# Side-chain swaps in a nanobody against a YdhG-like protein

The target is a YdhG-like domain-containing protein from Lactobacillaceae.

Target sequence: MTTFAQYLAQIDSPTHRDQFAAVLQWVAQQDPQLTGVIKWNQPMFTAHGTFILGFFAAQHHFTVGPEQVIFDQFLPQIKAQSLKHGKKTFQIPFDQPVPYDLLGQLLQATLTLKATTTSFWWRG

Starting nanobody, numbered sequentially along the chain: QVQLVESGGGLVQPRGSLRLSCAASGFKGPIVFMSWYRQAPGKEREMVSTILVPLNIKNYSDSVKGRFTISRDNAKNTVYLHMNSLKPEDTAVYYCNALSRRSNPWGQGTQVTVSS

Folding the sequences together gives this model.
């Protein structure tokens, strides 16, 4: 699949599809540099060719995947909001409000960190 | 050339206060995070407090919340940790860390000792 529309079409629940679409649309609106792409069968946002933030929809939640260096800085906030998390990802249940303040901080921190980065991944 | 220099550590009695400073120099471009970590003998380094610099949003570990305050002087590129109500458990080497576009350096550390 090569577009967000094609990815969203694979989500069986119309309610979850609409919620996830709203999140992706909201992210796209946060900065004119952000470009939505599909990589490794997942929605991702890039800026000037570098990775900013990735998403994955599961049956009952969606997963947010920042760069490892960014995730580490936000882990206390992720824990404070009782969000399930792995090593560099965290989950937002579809039956919970989306923490847009947290997403906004992740975006701004990453855009600032990677403003001149030319590689897809953070190398520092 | 990129450098973080901590100061302000020392010996203090329980329930006392200290102010740590971390002077940053040589950074090219914006700093994204400035943070304080600490490491007690035989323990792993842990995050104490951090500032997300572009938004001036501050966070604290549960162990220091309500007792420590982080602040930043943008004009001097210096971050402070105001430590109040100190406990023997706060005894550690305190390290400053900054995350910027091309570097994630650490300071040399400053010792804080709270007598028991």
């Amino acid at each position: 699949m090569t577009t967000f529309a094609q990815y969203l079409a694979q989500i069986d629940s119309p309610t979850h599809r609409d919620q996830f679409a709203a999140v992706l649309q909201w992210v796209a609106q946060q900065d004119p540099q952000l470009t939505g792409v599909i990589k490794w069968n997942q929605p991702m946002f890039t800026a000037h060719g570098t990775f900013i933030l990735g998403f994955f929809a599961a049956q009952h939640h969606f997963t947010v995947g920042p760069e490892q260096v960014i995730f580490d800085q936000f882990l206390p906030q992720i824990k404070a909001q009782s969000l399930k998390h792995g090593k560099k990802t965290f989950q937002i249940p579809f039956d919970q409000p989306v923490p847009y303040d947290l997403l906004g901080q992740l975006l701004q921190a990453t855009l600032t960190l990677k403003a001149t980065t030319t590689s897809f991944w953070w190398r520092g | 050339q990129v450098q973080l220099v901590e100061s302000g550590g020392g010996l203090v009695q329980p329930r006392g206060s200290l102010r740590l400073s971390c002077a940053a120099s040589g950074f090219k471009g914006p700093i994204v995070f400035m943070s304080w970590y600490r490491q007690a003998p035989g323990k792993e380094r842990e995050m104490v407090s951090t500032i997300l610099v572009p938004l001036n949003i501050k966070n604290y570990s549960d162990s220091v919340k309500g007792r420590f305050t982080i602040s930043r002087d943008n004009a001097k590129n210096t971050v402070y940790l105001h430590m109040n109500s100190l406990k023997p458990e706060d005894t550690a080497v305190y390290y400053c860390n900054a995350l910027s576009r091309r570097s994630n350096p650490w300071g040399q550390g400053t010792q804080v000792t709270v007598s028991s």

Every structure and outcome here is a computed prediction, and none rests on a binding measurement.

## 1. F33L/L52F

With the swaps F33L/L52F, the nanobody's predicted affinity falls sharply. In the starting design, F33 in CDR1 rests against the target's Q73, F74 and A109, bridging two helical stretches, while L52 in CDR2 meets target Q105 and A109. The candidate cannot be placed reliably on the target, so its contacts are unknown. Shrinking one side chain and enlarging the other may spoil their shared fit around A109.

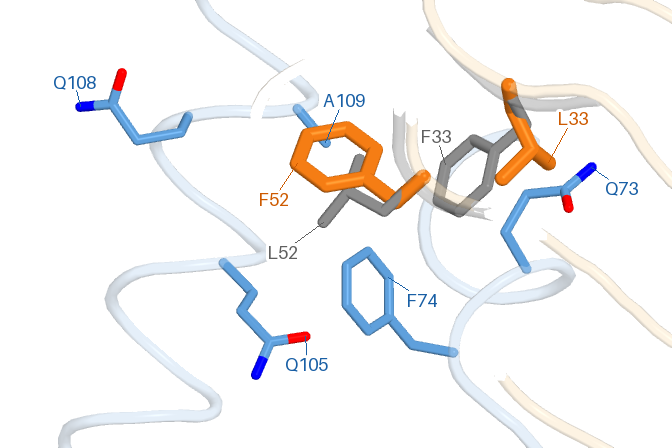
F33L/L52F laid onto the earlier design's pose, with old side chains in gray, new ones in orange and target residues Q73, F74, Q105, Q108 and A109 in blue. Only one of the repeated predictions is pictured each time, with dashes for its possible hydrogen bonds; the discussion ignores those that don't recur across predictions.

## 2. L55Y/L99K

The L55Y/L99K candidate is expected to be a weaker binder. Before the swaps, L55 in CDR2 lies against target Q105 and Q108, and L99 in CDR3 against V69, Q73 and L113. No dependable model of the new complex emerges. A charged lysine seems a poor partner for the nonpolar V69 and L113, though the tyrosine could also contribute.

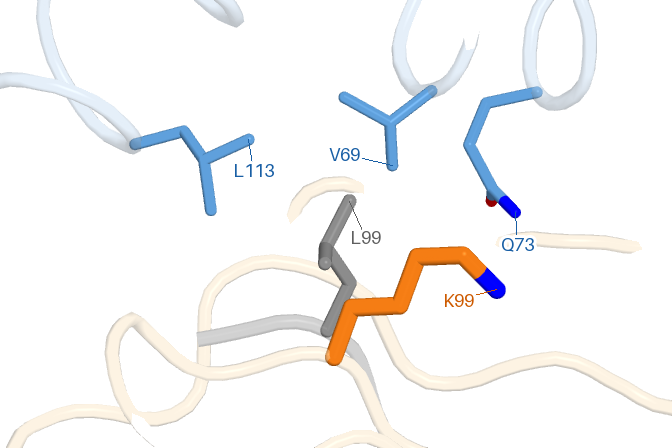
L99K with target residues V69, Q73 and L113.

## 3. F33S/I57V

Predicted binding is much weaker with F33S/I57V, and the binding arrangement becomes uncertain. Valine only trims I57, a CDR2 residue touching target Q105. Serine removes the whole ring that covered the target's Q73, F74 and A109. That is the larger chemical change and the likelier cause, although the two swaps are not tested separately.

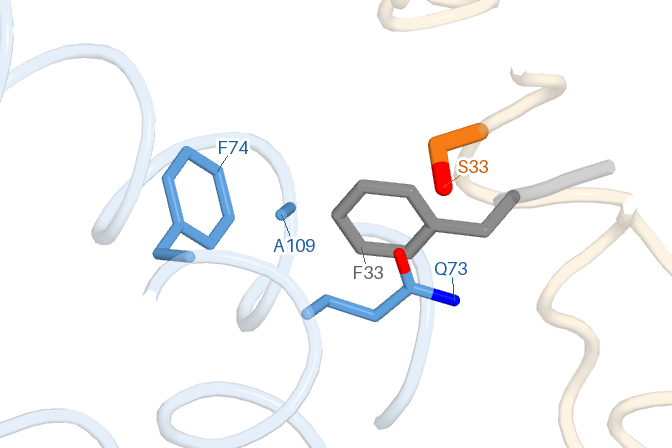
F33S with target residues Q73, F74 and A109.

## 4. P54Y

P54Y, in CDR2, is predicted to be neutral. The proline sits against target T112, whereas the tyrosine finds no lasting partner. Elsewhere, the binder's S35 and T50 gain hydrogen bonds to target Q73, and its L52 loses touch with Q105. These changes may offset one another, or the proline's contact may simply matter little. The starting design is kept.

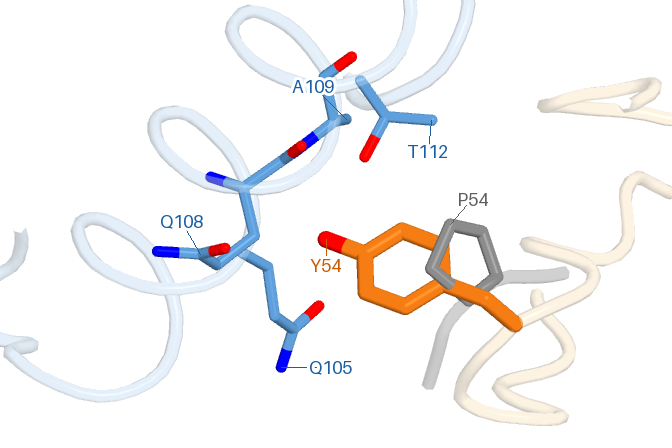
P54Y with target residues Q105, Q108, A109 and T112.

## 5. L52T/N59T

Two CDR2 swaps, L52T/N59T, are computed to be strongly unfavorable. L52 had covered target Q105 and A109, and N59 had leaned on Q77, but the candidate's position on the target is unresolved. Threonine is shorter and more polar than leucine, so it may fail to cover the small, nonpolar A109. The change beside Q77 could add to the cost.

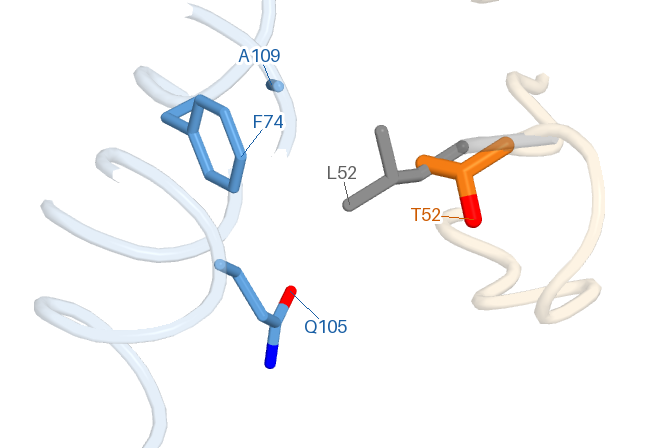
L52T laid onto the earlier design's pose, with target residues F74, Q105 and A109.

## 6. V32T/S35K

V32T/S35K, both in CDR1, lowers predicted affinity. V32 nestles among the target's A109, T112 and L113, and S35 only grazes Q73. The candidate gives no trustworthy pose. Threonine keeps valine's shape but brings a hydroxyl into largely nonpolar surroundings, while lysine puts a long, charged chain where a small one stood. Either could account for the decline.

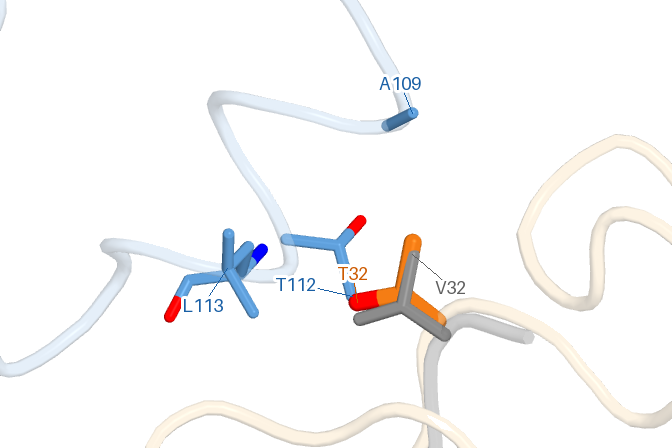
V32T with target residues A109, T112 and L113.

## 7. I57T/N104R

With I57T/N104R, predicted affinity rises substantially. In CDR2, T57 keeps the isoleucine's contact with target Q105, and its polar side chain may suit a glutamine neighbor better. In CDR3, N104 had no consistent partner, but R104 reaches target V69, plausibly using the hydrocarbon part of its long side chain. The gain belongs to the pair, and both swaps carry forward in what is now the best design so far.

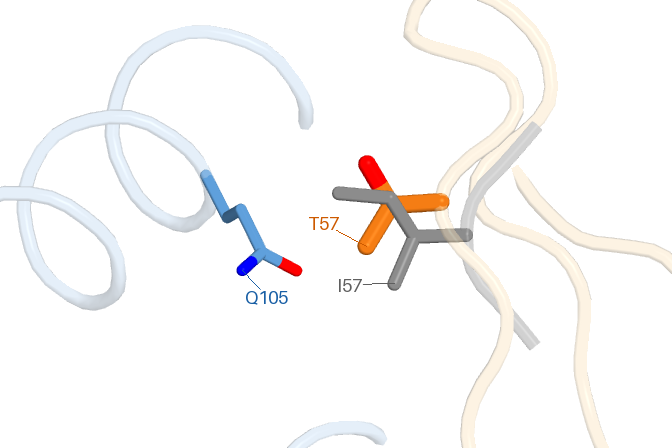
I57T with target residue Q105.

## 8. F33L/L52V

F33L/L52V is predicted to be highly deleterious relative to the best design so far. Both side chains stay hydrophobic but shrink, F33 over the target's Q73, F74 and A109, and L52 over Q105 and A109. No convincing complex results. F33L has now been paired with both a larger and a smaller residue at position 52, with similar outcomes, suggesting that hydrophobicity alone is not enough here.

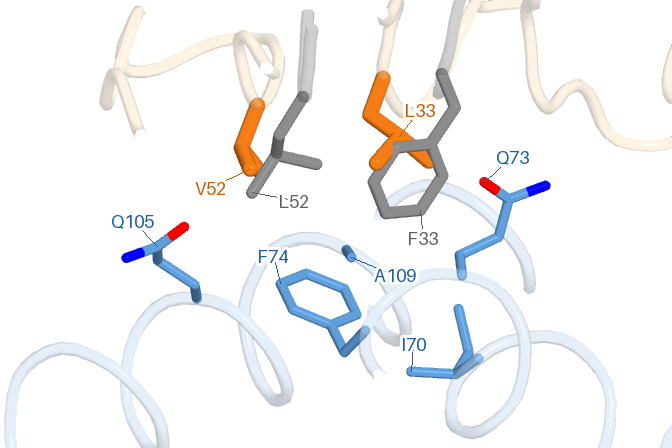
F33L/L52V with target residues I70, Q73, F74, Q105 and A109.

## 9. F33N/L99I

The candidate carrying F33N/L99I is expected to be a far weaker binder, and its placement is unclear. Asparagine replaces the ring on target Q73, F74 and A109 with a small polar amide. Isoleucine moves the branch point of L99, which in the best design so far touches target V69 and L113. Losing the ring looks the more disruptive change, but isoleucine's own effect is unknown.

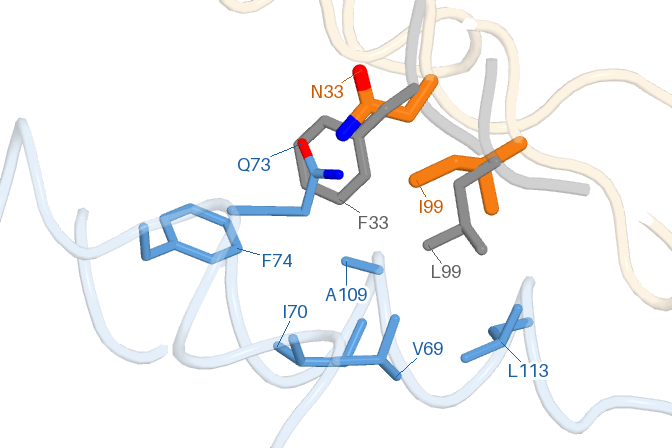
F33N/L99I laid onto the earlier design's pose, with target residues V69, I70, Q73, F74, A109 and L113.

## 10. L52T/N59Y

Predicted affinity drops steeply with L52T/N59Y. The original residues contact target Q105 and A109 from position 52 and Q77 from position 59, and the new ones cannot be located with any certainty. As in candidate 5, L52T accompanies a large loss, this time with a bulky partner swap. That points toward the leucine, although N59 might also resist both replacements.

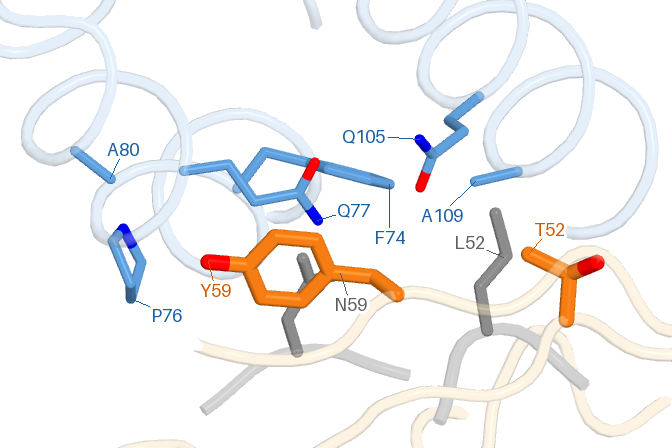
L52T/N59Y with target residues F74, P76, Q77, A80, Q105 and A109.

## 11. P30F

The CDR1 swap P30F makes predicted binding stronger. The contacts do not explain why: proline sits firmly against target T112, while phenylalanine only brushes it. Replacing proline frees the backbone and might let the loop settle differently, but that is conjecture. F30 joins T57 and R104 in the best design so far.

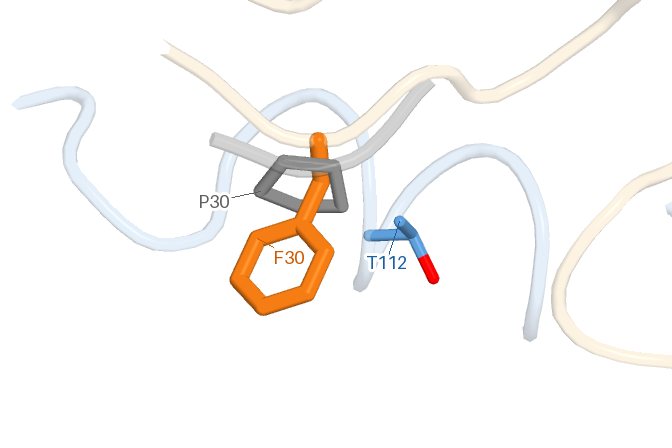
P30F with target residue T112.

## 12. L52M/L55I

L52M/L55I is computed to be unfavorable. M52 keeps target A109 but trades Q105 for Q108, and I55 retains only Q108. The binder's T57 also leaves Q105, and P54 leaves T112. In return, binder S35 and T50 form hydrogen bonds to Q73, and L99 reaches target W122. CDR2 appears to loosen its hold on the helix bearing Q105, and the new contacts seem not to compensate.

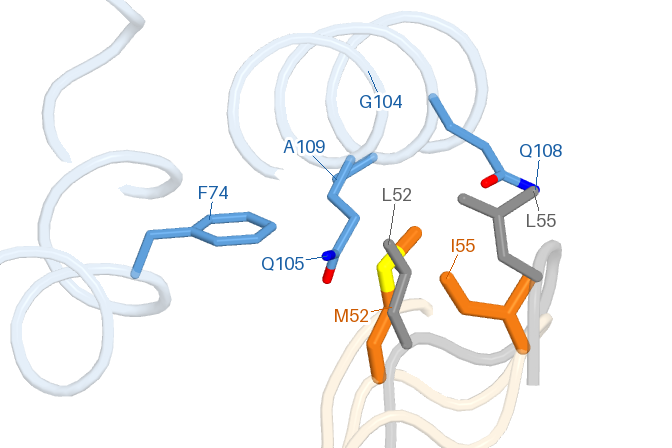
L52M/L55I with target residues F74, G104, Q105, Q108 and A109.

## 13. L99Y

On its own, L99Y in CDR3 weakens predicted binding dramatically. Leucine fits against the target's V69 and L113, whereas the tyrosine candidate has no well-defined pose. A large, rigid ring with a hydroxyl is probably hard to accommodate between these aliphatic side chains. Since no other swap is involved, position 99 itself emerges as sensitive.

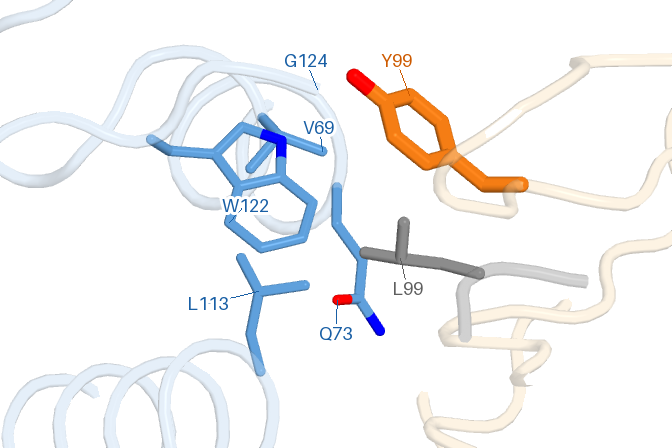
L99Y with target residues V69, Q73, L113, W122 and G124.

## 14. F30L/L55G

F30L/L55G brings a large fall in predicted affinity. L30 makes fuller contact with target T112 than F30 did, but G55 scarcely reaches Q108, where leucine had covered both Q105 and Q108. Binder L52 also loses Q105, while the hydrogen bonds from S35 and T50 to target Q73 reappear. Glycine removes packing surface and makes CDR2 more flexible, a plausible cause, although the loss of F30 may matter too.

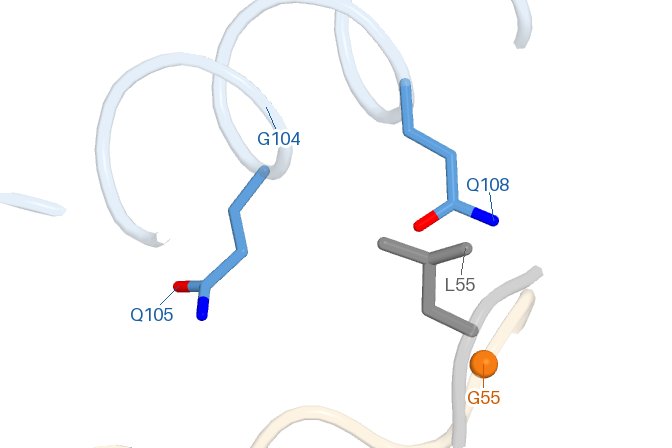
L55G with target residues G104, Q105 and Q108.

## 15. S35N/L55F

The S35N/L55F candidate is expected to be a stronger binder. In CDR1, the longer N35 forms a hydrogen bond to target Q73, which serine hardly reached. In CDR2, F55 lies against Q108 but gives up Q105. Binder L52 loses Q105 as well, and V32 loses A109. Amide pairing and a broad ring on Q108 may outweigh those losses, but neither swap can take the credit alone. Both enter the best design so far.

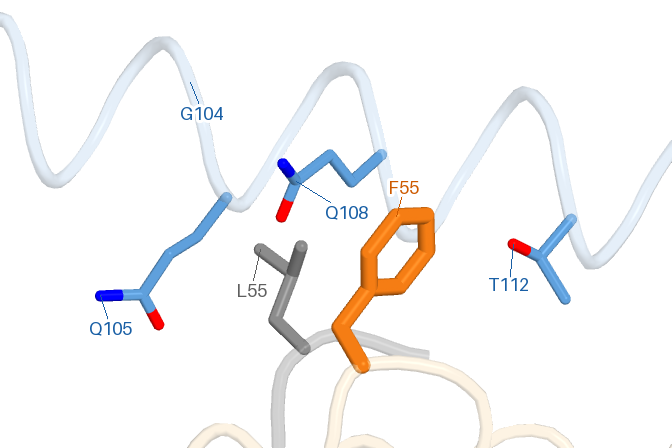
L55F with target residues G104, Q105, Q108 and T112.

## 16. R101G

R101G, in CDR3, is predicted to be deleterious. Arginine forms a hydrogen bond to the backbone of target T112 and lies along L113. Glycine makes only glancing contact with L113 and W122, and the binder's L99 loses L113 too. The arginine therefore seems both to grip this end of the helix and to help position its own loop, and it is retained.

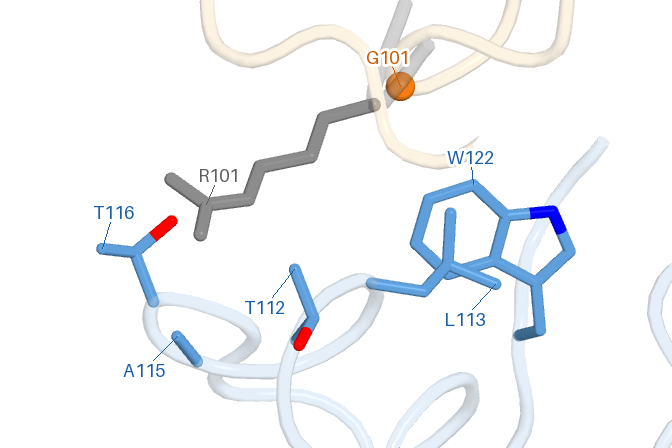
R101G with target residues T112, L113, A115, T116 and W122.

## The resulting design

The best design overall is candidate 15, carrying P30F/S35N/L55F/I57T/N104R. Its predicted binding is much stronger than that of the starting nanobody, and its interface is modelled with confidence.

Final sequence: QVQLVESGGGLVQPRGSLRLSCAASGFKGFIVFMNWYRQAPGKEREMVSTILVPFNTKNYSDSVKGRFTISRDNAKNTVYLHMNSLKPEDTAVYYCNALSRRSRPWGQGTQVTVSS

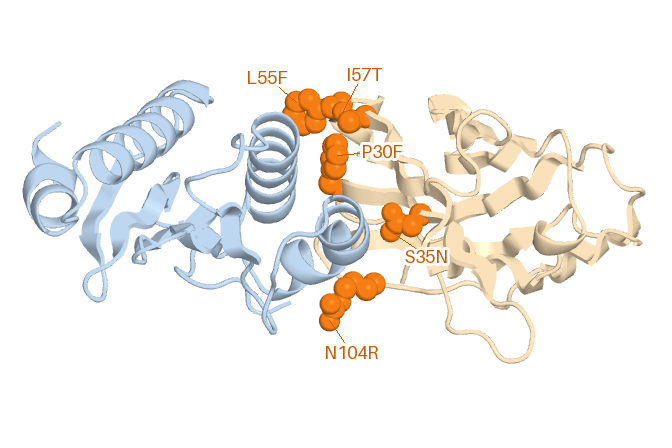
The whole final complex, with the target in pale blue, the binder in pale orange and the side chains that differ from the start as orange spheres.

## What this target wants from a binder

The predictions favor a close-fitting hydrophobic center across two helical stretches of the target, V69 to Q77 and Q105 to L113. Binder F33 spans Q73, F74 and A109, L52 covers A109, V32 meets T112 and L113, and L99 sits against V69 and L113. Every candidate that changes F33 or L52 is predicted to bind more weakly, though always with a second swap present. Single swaps give more direct support for leucine over tyrosine at 99, and for arginine at 101, where it bonds to the target's T112 backbone.

Around that center, the predictions favor polar side chains beside the target's glutamines: N35 at Q73, T57 at Q105, and N59, which touches Q77 and forms a hydrogen bond to Q105 in the final model. They also favor F55 on Q108 and R104 on V69, although these, like N35 and T57, are supported only as members of pairs. Phenylalanine is preferred to proline at 30, near T112, for unclear reasons, while position 54 tolerates tyrosine.

The changes to avoid, by these predictions, are smaller or polar replacements for F33, reshaping L52, tyrosine at 99, glycine at 101, and probably glycine at 55 or lysine at 35 or 99. Extra hydrogen bonds are no guarantee either, since those to target Q73 appear in candidates with stronger, unchanged and weaker predicted binding.